The starting design is a nanobody that sits against helices and a neighboring strand of bacterial large ribosomal subunit protein bL17. All structures and binding outcomes here are computed, not measured.

Target sequence: MRHHNNIRKFGRKRNQRKALLKGLMLALISHEKIETTEAKAKELRPEIEKLITKANMGTLASRRLIVSRLYNLTSEANKLIDVIAPKYKGRSGGYTRITKLPRRLGDASKMAIIEFV

Starting nanobody: EVQLVESGGRLVRTGGSLRLSCAASGLISDDSWMSWFRQAPGKEREVVADIIVEANVRWHADFVKGRFTISRDNAKNTVYLQMNSLKPEDTAVYYCARTDINNLGRYTHWGQGTQVTVSS

A model of the two together, with the target as the first chain:
Amino acid sequence: MRHHNNIRKFGRKRNQRKALLKGLMLALISHEKIETTEAKAKELRPEIEKLITKANMGTLASRRLIVSRLYNLTSEANKLIDVIAPKYKGRSGGYTRITKLPRRLGDASKMAIIEFV
Amino acid sequence: EVQLVESGGRLVRTGGSLRLSCAASGLISDDSWMSWFRQAPGKEREVVADIIVEANVRWHADFVKGRFTISRDNAKNTVYLQMNSLKPEDTAVYYCARTDINNLGRYTHWGQGTQVTVSS
Repeated sequence: MRHHNNIRKFGRKRNQRKALLKGLMLALISHEKIETTEAKAKELRPEIEKLITKANMGTLASRRLIVSRLYNLTSEANKLIDVIAPKYKGRSGGYTRITKLPRRLGDASKMAIIEFV
Repeated sequence: EVQLVESGGRLVRTGGSLRLSCAASGLISDDSWMSWFRQAPGKEREVVADIIVEANVRWHADFVKGRFTISRDNAKNTVYLQMNSLKPEDTAVYYCARTDINNLGRYTHWGQGTQVTVSS
């Protein structure tokens, strides 16, 4: 149980980034359009686009890699491979769009929408 | 161990605003996936909005986009749904729910619901 985050700062940075990317990928696959910070959307884009490219290779090996990269969540992996990625067969990149949002009152962070095109 | 309690539902007029609160007892991690659902009479329960605080992820269903905003108070175990420009079709029991990010699609904790009624 992780109650004292400050005690494990060095190992925490890598684990925090991994957990962050997991949440972003799963949320985007689930909703196909999400709001997050601009910085996080820019971190997410190359990772999700690499998975789409691998999904369209159509091999058993690529499917297994995608399941592993999506933390063995087979349902989400199947949606990416069987529903989302086929829309982009024949394209090499450009599967997502990031749209900047106006600042909201009381929110200092730059927000953006990332979505599949 | 985690209990969710909704509050703030009441009767409001068309065009009005309302803020719902979902207070959680027990430990909720910042990577918890929290949702608001609603169920109108004779209809199936439907998701309204989602939030994952650590990832700064928010999502709103198209039928409430631009009118409802999900948020969380970092200092409290409380998730909010700000509801503006209310319409009679928003009349429903509103529930908050939680799922572990490792159990997507399975909401493990539900509140008892709070009634929102929007009059003409």

Numbering is sequential along each chain, not by an antibody scheme. The binder's CDR2 follows the target strand around Glu35 and Thr36, making backbone hydrogen bonds. Its Trp33 (CDR1), Ile101 and Leu104 (CDR3) gather around target Leu26 on a helix. Each variant is made from, and compared with, the best so far: the working design.

## Variant 1

What do N56G in CDR2 and N102Y in CDR3 do together?

Result: The predicted effect is negative. The binder loses the asparagines that hydrogen-bond to target Lys40 and Lys22, respectively. Either loss could matter, but the variant cannot be placed reliably.

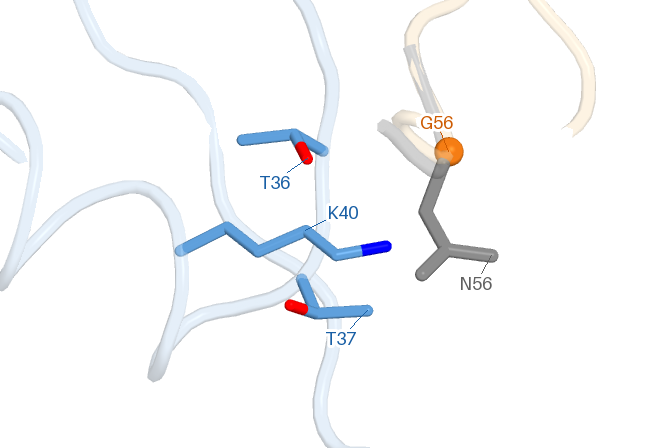
N56G beside target Thr36, Thr37 and Lys40, with the old side chain gray, the new residue orange and target residues blue. Each close-up shows one of several predicted models, with close polar atoms joined by dashes; some don't hold up in repeat predictions, and the text doesn't count them.

## Variant 2

How does the binder fare with D50L, R58N and N102D?

Result: It is expected to be a much weaker binder, and its position is uncertain. Leucine cannot reproduce binder Asp50's hydrogen bond to target His31, though the replacements beside target Glu35 and Lys22 may also contribute.

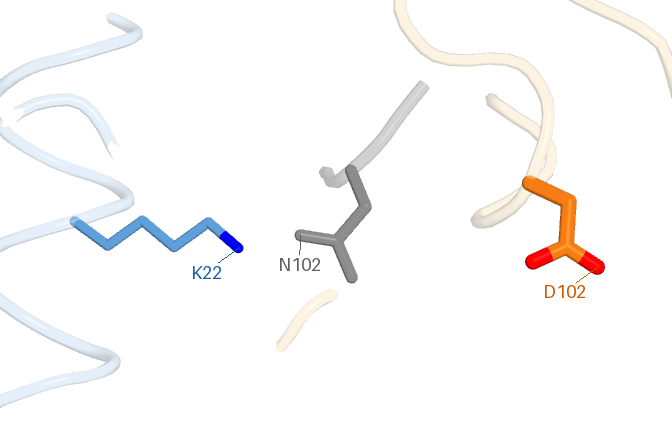
N102D near target Lys22, overlaid on the earlier design's pose.

## Variant 3

What follows from N56S, V57H and N102Y?

Result: The trio is predicted to weaken binding. Binder Val57 rests against target Leu24, Ala27 and Ile34, a nonpolar patch that may suit a larger, polar histidine poorly. Both lysine-bonding asparagines also go, and the new contacts are unresolved.

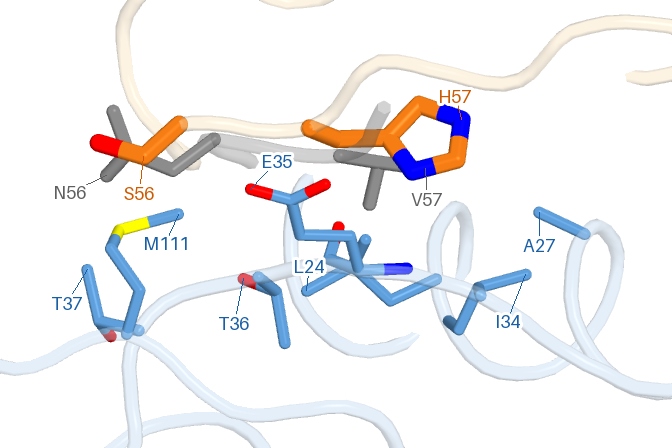
N56S and V57H among target Leu24, Ala27, Ile34 and Thr36.

## Variant 4

Does R58T alone help or hurt?

Result: It is computed to be unfavorable. Binder Arg58 pairs its backbone with target Glu35, despite lying near the like-charged target Arg104. Threonine should relieve that repulsion, so the old contacts do not explain the outcome, and the new ones are uncertain.

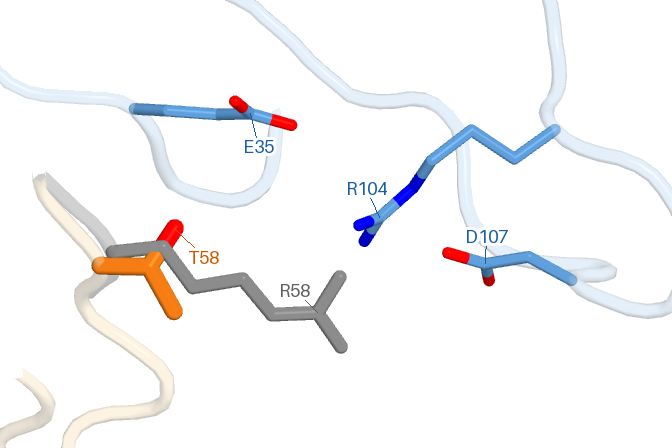
R58T with target Glu35, Arg104 and Asp107.

## Variant 5

What if W33L joins the CDR2 replacements E54R, A55I and W59H?

Result: The predicted effect is strongly negative, with no dependable placement. Both replaced tryptophans lean on target His31, so smaller residues probably cover less surface. The binder also adds positive charge near target Lys40 and bulk against target Leu24.

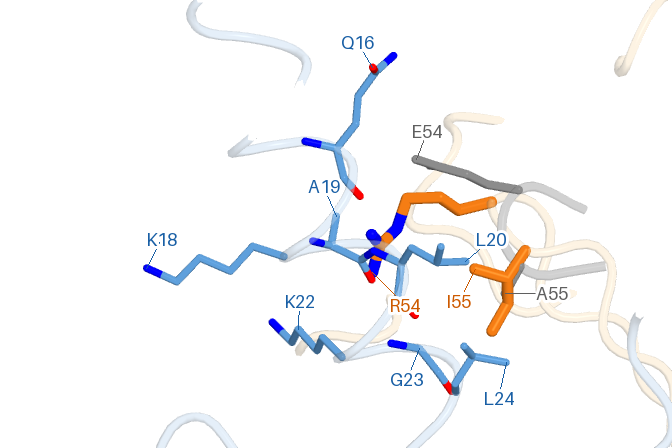
A55I and E54R near target Ala19, Leu20 and Leu24, overlaid on the earlier design's pose.

## Variant 6

What does W33L do by itself?

Result: It is predicted to weaken binding greatly. Binder Trp33 spans target Leu26, Ala27 and His31. Leucine is hydrophobic too, but may be too small to substitute here; no reliable structure confirms this.

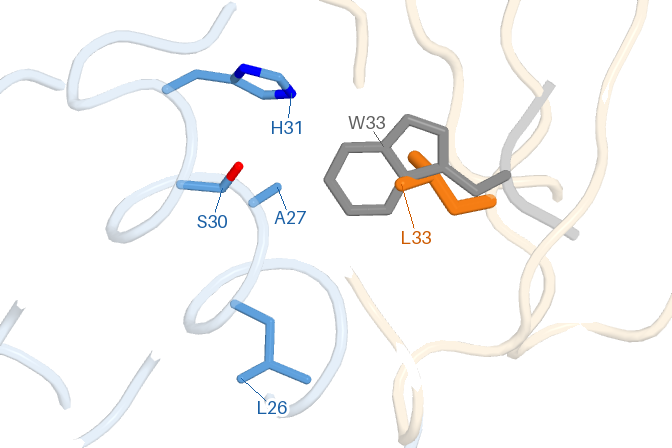
W33L facing target Leu26, Ala27, Ser30 and His31.

## Variant 7

And D50L by itself?

Result: This CDR2 replacement is computed to be highly unfavorable, and the binder's position becomes unclear. Leucine resembles aspartate in size but its side chain cannot accept a hydrogen bond, suggesting that target His31 needs a polar partner.

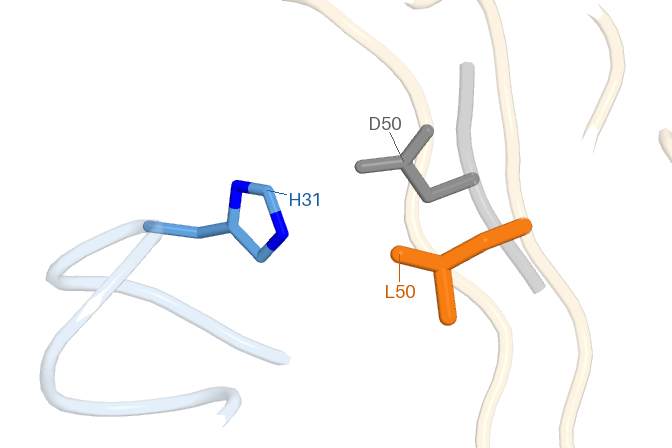
D50L beside target His31.

## Variant 8

How does an aromatic ring in CDR3, L104F, affect the interface?

Result: The predicted effect is positive. Phenylalanine keeps leucine's contacts with target Leu26 and Glu76 and also reaches target Leu73, plausibly burying more nonpolar surface. L104F enters the working design.

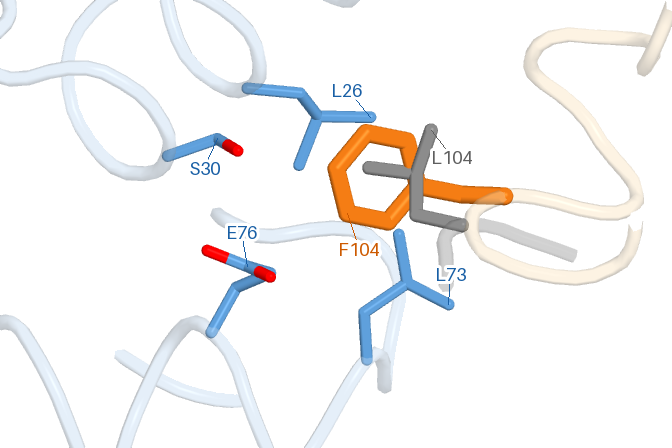
L104F among target Leu26, Ser30, Leu73 and Glu76.

## Variant 9

What comes of combining W33F, I52L, R58T and F104Y?

Result: A much weaker binder is expected. It shrinks the ring over target Leu26 and Ala27, changes shape against target Gly23, loses the salt bridge its Arg58 now makes with target Glu35, and adds a hydroxyl near target Leu73. With the new geometry unresolved, no single cause stands out.

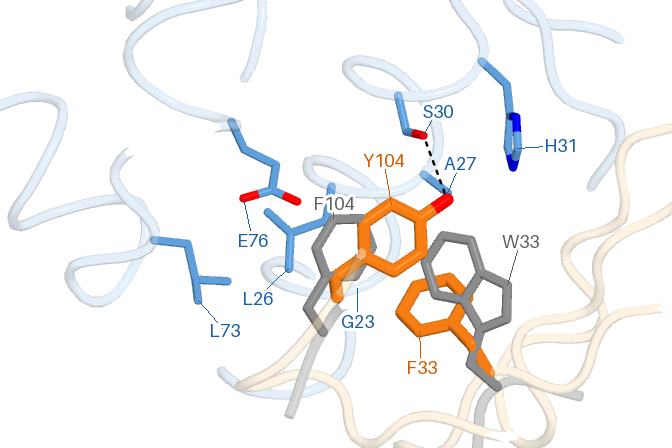
F104Y and W33F around target Leu26, Ala27, His31 and Leu73.

## Variant 10

Where do I28T, N56D and V57A lead?

Result: They are predicted to strengthen binding, and all are kept. Binder Asp56 retains the backbone hydrogen bond to target Thr36 and trades contacts with target Thr37 and Lys40 for a salt bridge to Arg104, a possible source of the gain. Binder Ala57 only grazes the surface, while binder Ile52 takes over valine's contact with target Ala27. Binder position 28 has no lasting contact before or after.

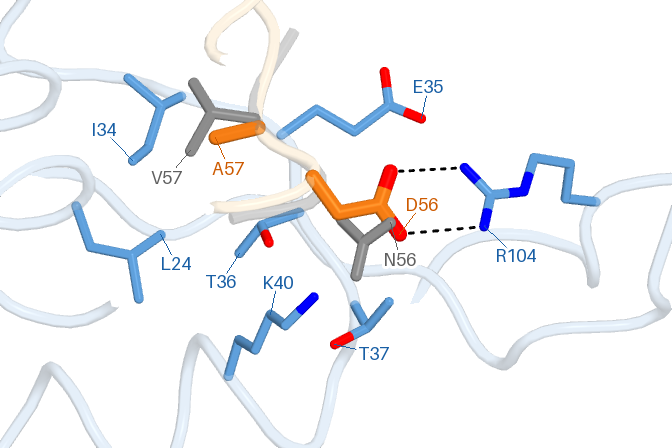
N56D and V57A near target Ile34, Thr36, Lys40 and Arg104.

## Variant 11

How do D50Y, D56S and F104K play out?

Result: The set is computed to be very unfavorable and cannot be positioned with confidence. It removes the acidic partners of target His31 and Arg104 and puts a charge where a ring meets target Leu26 and Leu73. Each could be costly.

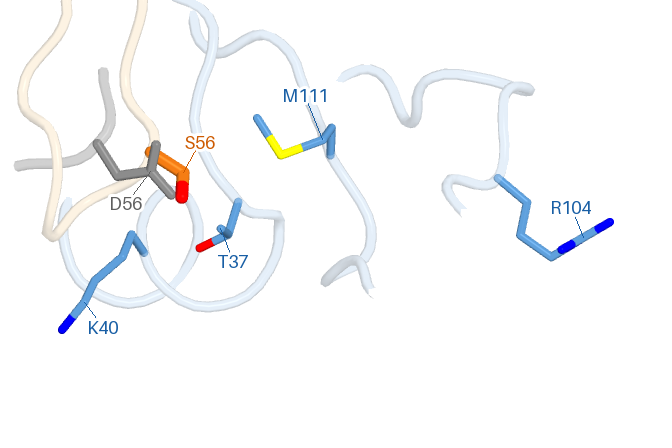
D56S with target Thr37, Lys40, Arg104 and Met111.

## Variant 12

What happens when E54I removes a charge from CDR2?

Result: The variant is expected to be a stronger binder and becomes the working design. Glutamate only brushes target Leu20 and Lys40, whereas isoleucine settles against target Ala19, probably a better match for this nonpolar helix face. Elsewhere, binder Ile101 gains a backbone hydrogen bond to target Lys22, and binder Phe104 loses a contact with target Ser30.

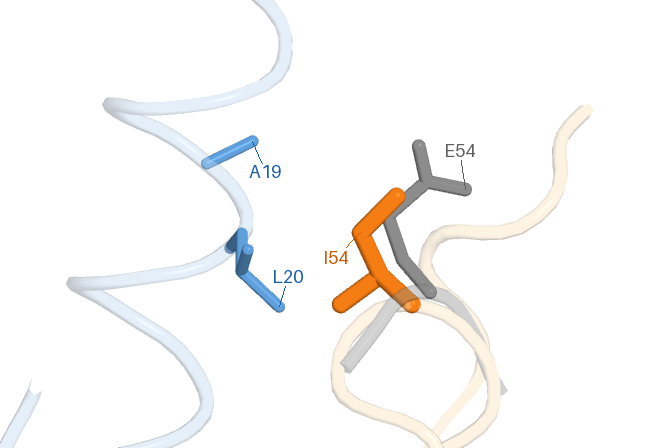
E54I beside target Ala19 and Leu20.

## Variant 13

What does R58T do now, paired with D31L in CDR1?

Result: The pair is computed to be favorable and is carried forward. Binder Thr58 keeps the backbone pairing with target Glu35 but gives up the salt bridge. Binder Leu31 skims target Ala19, where aspartate had no stable contact. Since R58T alone was unfavorable earlier, either D31L or the intervening replacements may make the difference.

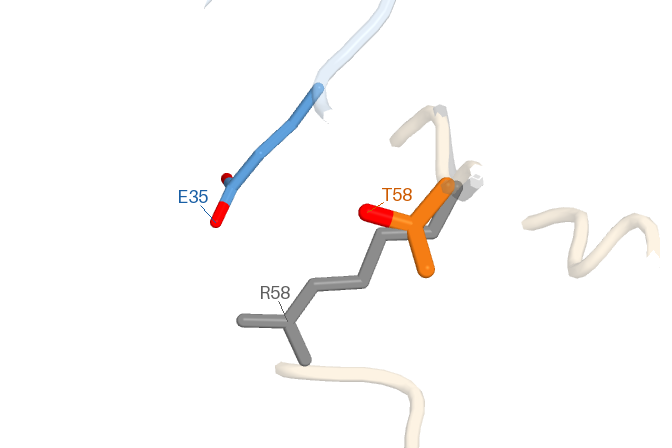
R58T next to target Glu35.

## Variant 14

What is the effect of W33F with the CDR3 replacements T99S, N102P and G105K?

Result: The predicted effect is positive, and all four join the working design. Binder Pro102 exchanges a hydrogen bond to target Lys22 for contact with target Tyr71, whose ring suits proline, and binder Lys105 adds a hydrogen bond to target Ser30. Neither Phe33 nor Ser99 of the binder holds a lasting contact, and its Asp56 loses the bond to target Thr36. The new CDR3 contacts may offset the missing tryptophan.

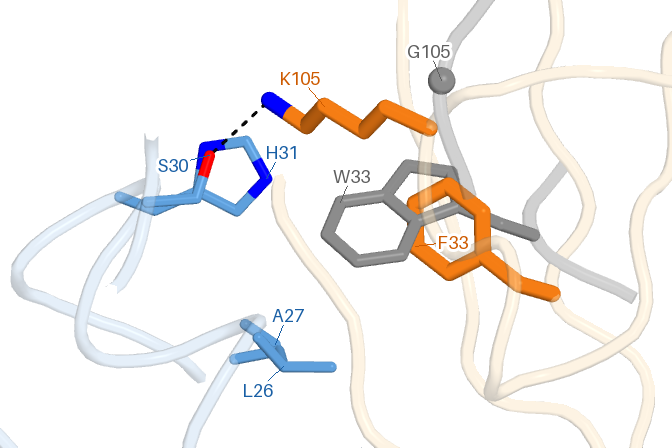
W33F and G105K near target Leu26, Ala27, Ser30 and His31.

## Variant 15

How do I52L, A57V and F104Y compare with the working design?

Result: They are predicted to weaken binding sharply. Binder Leu52 keeps target Gly23 but loses Leu24, and binder Asp50 sits less snugly against target His31. Yet valine gains contacts and tyrosine keeps phenylalanine's, so the contacts do not readily explain so large a drop.

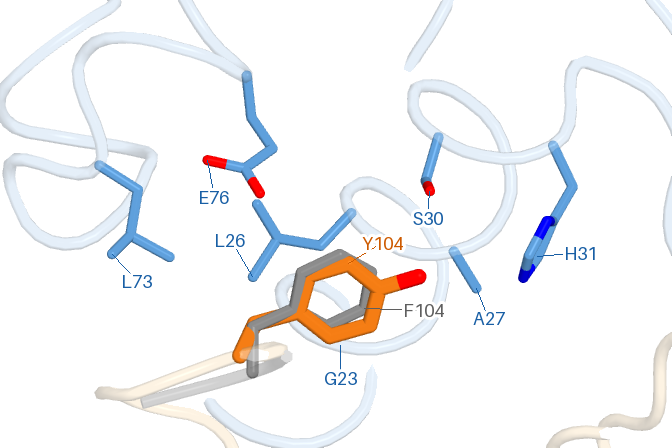
F104Y among target Leu26, Ala27, Ser30 and Glu76.

## Variant 16

What about A57L with I101T?

Result: The predicted effect is strongly negative, leaving no trustworthy arrangement. Both original residues touch the target only lightly. Leucine may crowd the target strand at Glu35 and Thr36, or polar threonine may fit poorly near target Ala19 and Leu26.

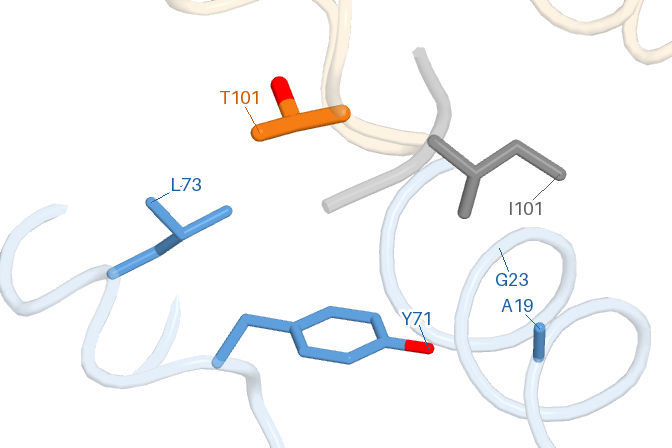
I101T near target Ala19, Gly23, Tyr71 and Leu73, overlaid on the earlier design's pose.

## Variant 17

Which way do L31D, I52L, A57V and I101V move the prediction?

Result: This variant is expected to be a far weaker binder, although its Val57 meets target Ile34, its Val101 meets target Gly23 and Tyr71, and its Asp56 gains a salt bridge to target Lys40. As in variant 15, packing against target Leu24 and His31 is lost at binder positions 52 and 50. That casts suspicion on the shared I52L and A57V without isolating either.

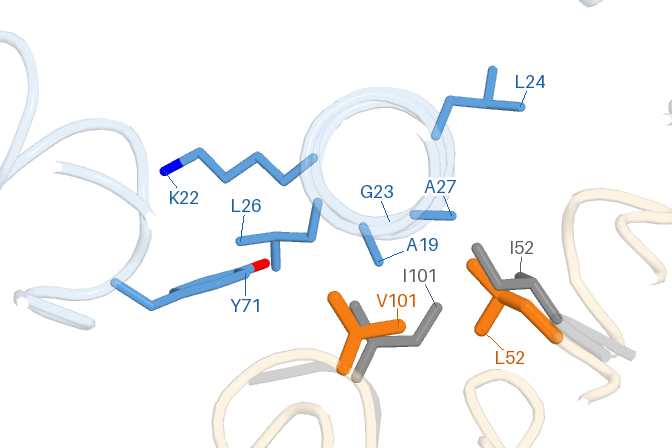
I101V and I52L around target Gly23, Leu24 and Tyr71.

## Variant 18

What does a small branched side chain do in F104V?

Result: It is computed to be highly unfavorable. Phenylalanine covers target Leu26, Ala27, Ser30 and Glu76, while valine reaches only Leu26. Binder Arg106 also loses its contact with target Leu73 and its salt bridge to Glu76, suggesting that the ring helps position CDR3.

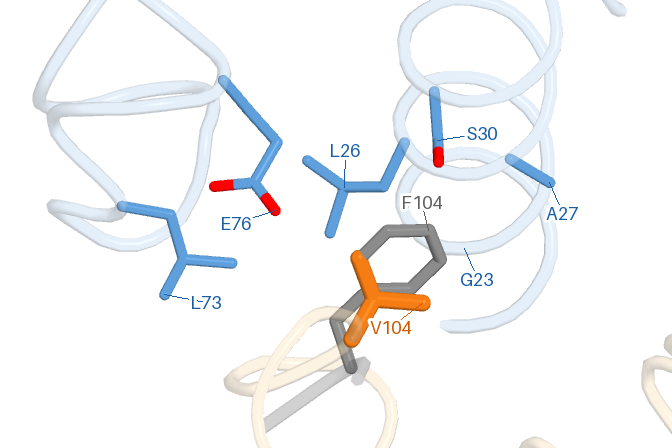
F104V among target Leu26, Ala27, Ser30, Leu73 and Glu76.

## What the predictions favor

Variant 14 is the best overall, with a confidently modelled interface and much stronger predicted binding than the start. It carries I28T, D31L, W33F, E54I, N56D, V57A, R58T, T99S, N102P, L104F and G105K.

Final sequence: EVQLVESGGRLVRTGGSLRLSCAASGLTSDLSFMSWFRQAPGKEREVVADIIVIADATWHADFVKGRFTISRDNAKNTVYLQMNSLKPEDTAVYYCARSDIPNFKRYTHWGQGTQVTVSS

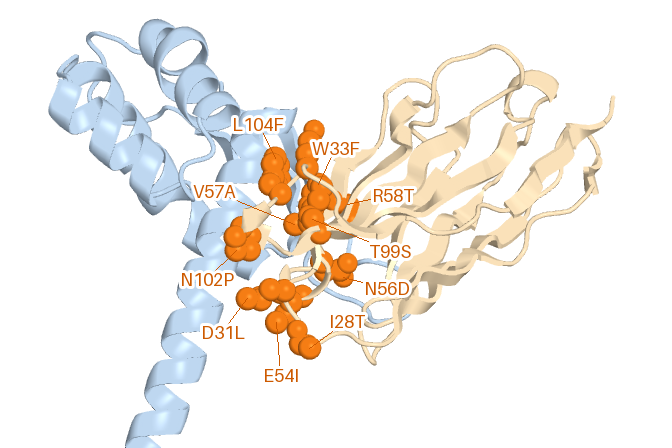
The final complex, with the target pale blue, the binder pale orange and side chains that differ from the start as orange spheres.

In the binder's CDR2, the predictions favor acidic side chains at 50 and 56, facing target His31 and Arg104, with binder Trp59 also against His31. Nonpolar binder Ile52 and Ala55 cover the helix around target Leu24, isoleucine is preferred to glutamate at binder position 54, and the backbone at 58 pairs with target Glu35. In CDR3, they favor Phe104 over target Leu26, supported by Pro102 on target Tyr71, Lys105 at target Ser30 and Arg106 opposite target Glu76.

They argue against leucine at binder position 50, a small side chain at 104, and leucine in place of the starting Trp33. Leucine at 52, tyrosine or lysine at 104, and enlarging binder Ala57 also look risky, though these are seen only in combinations.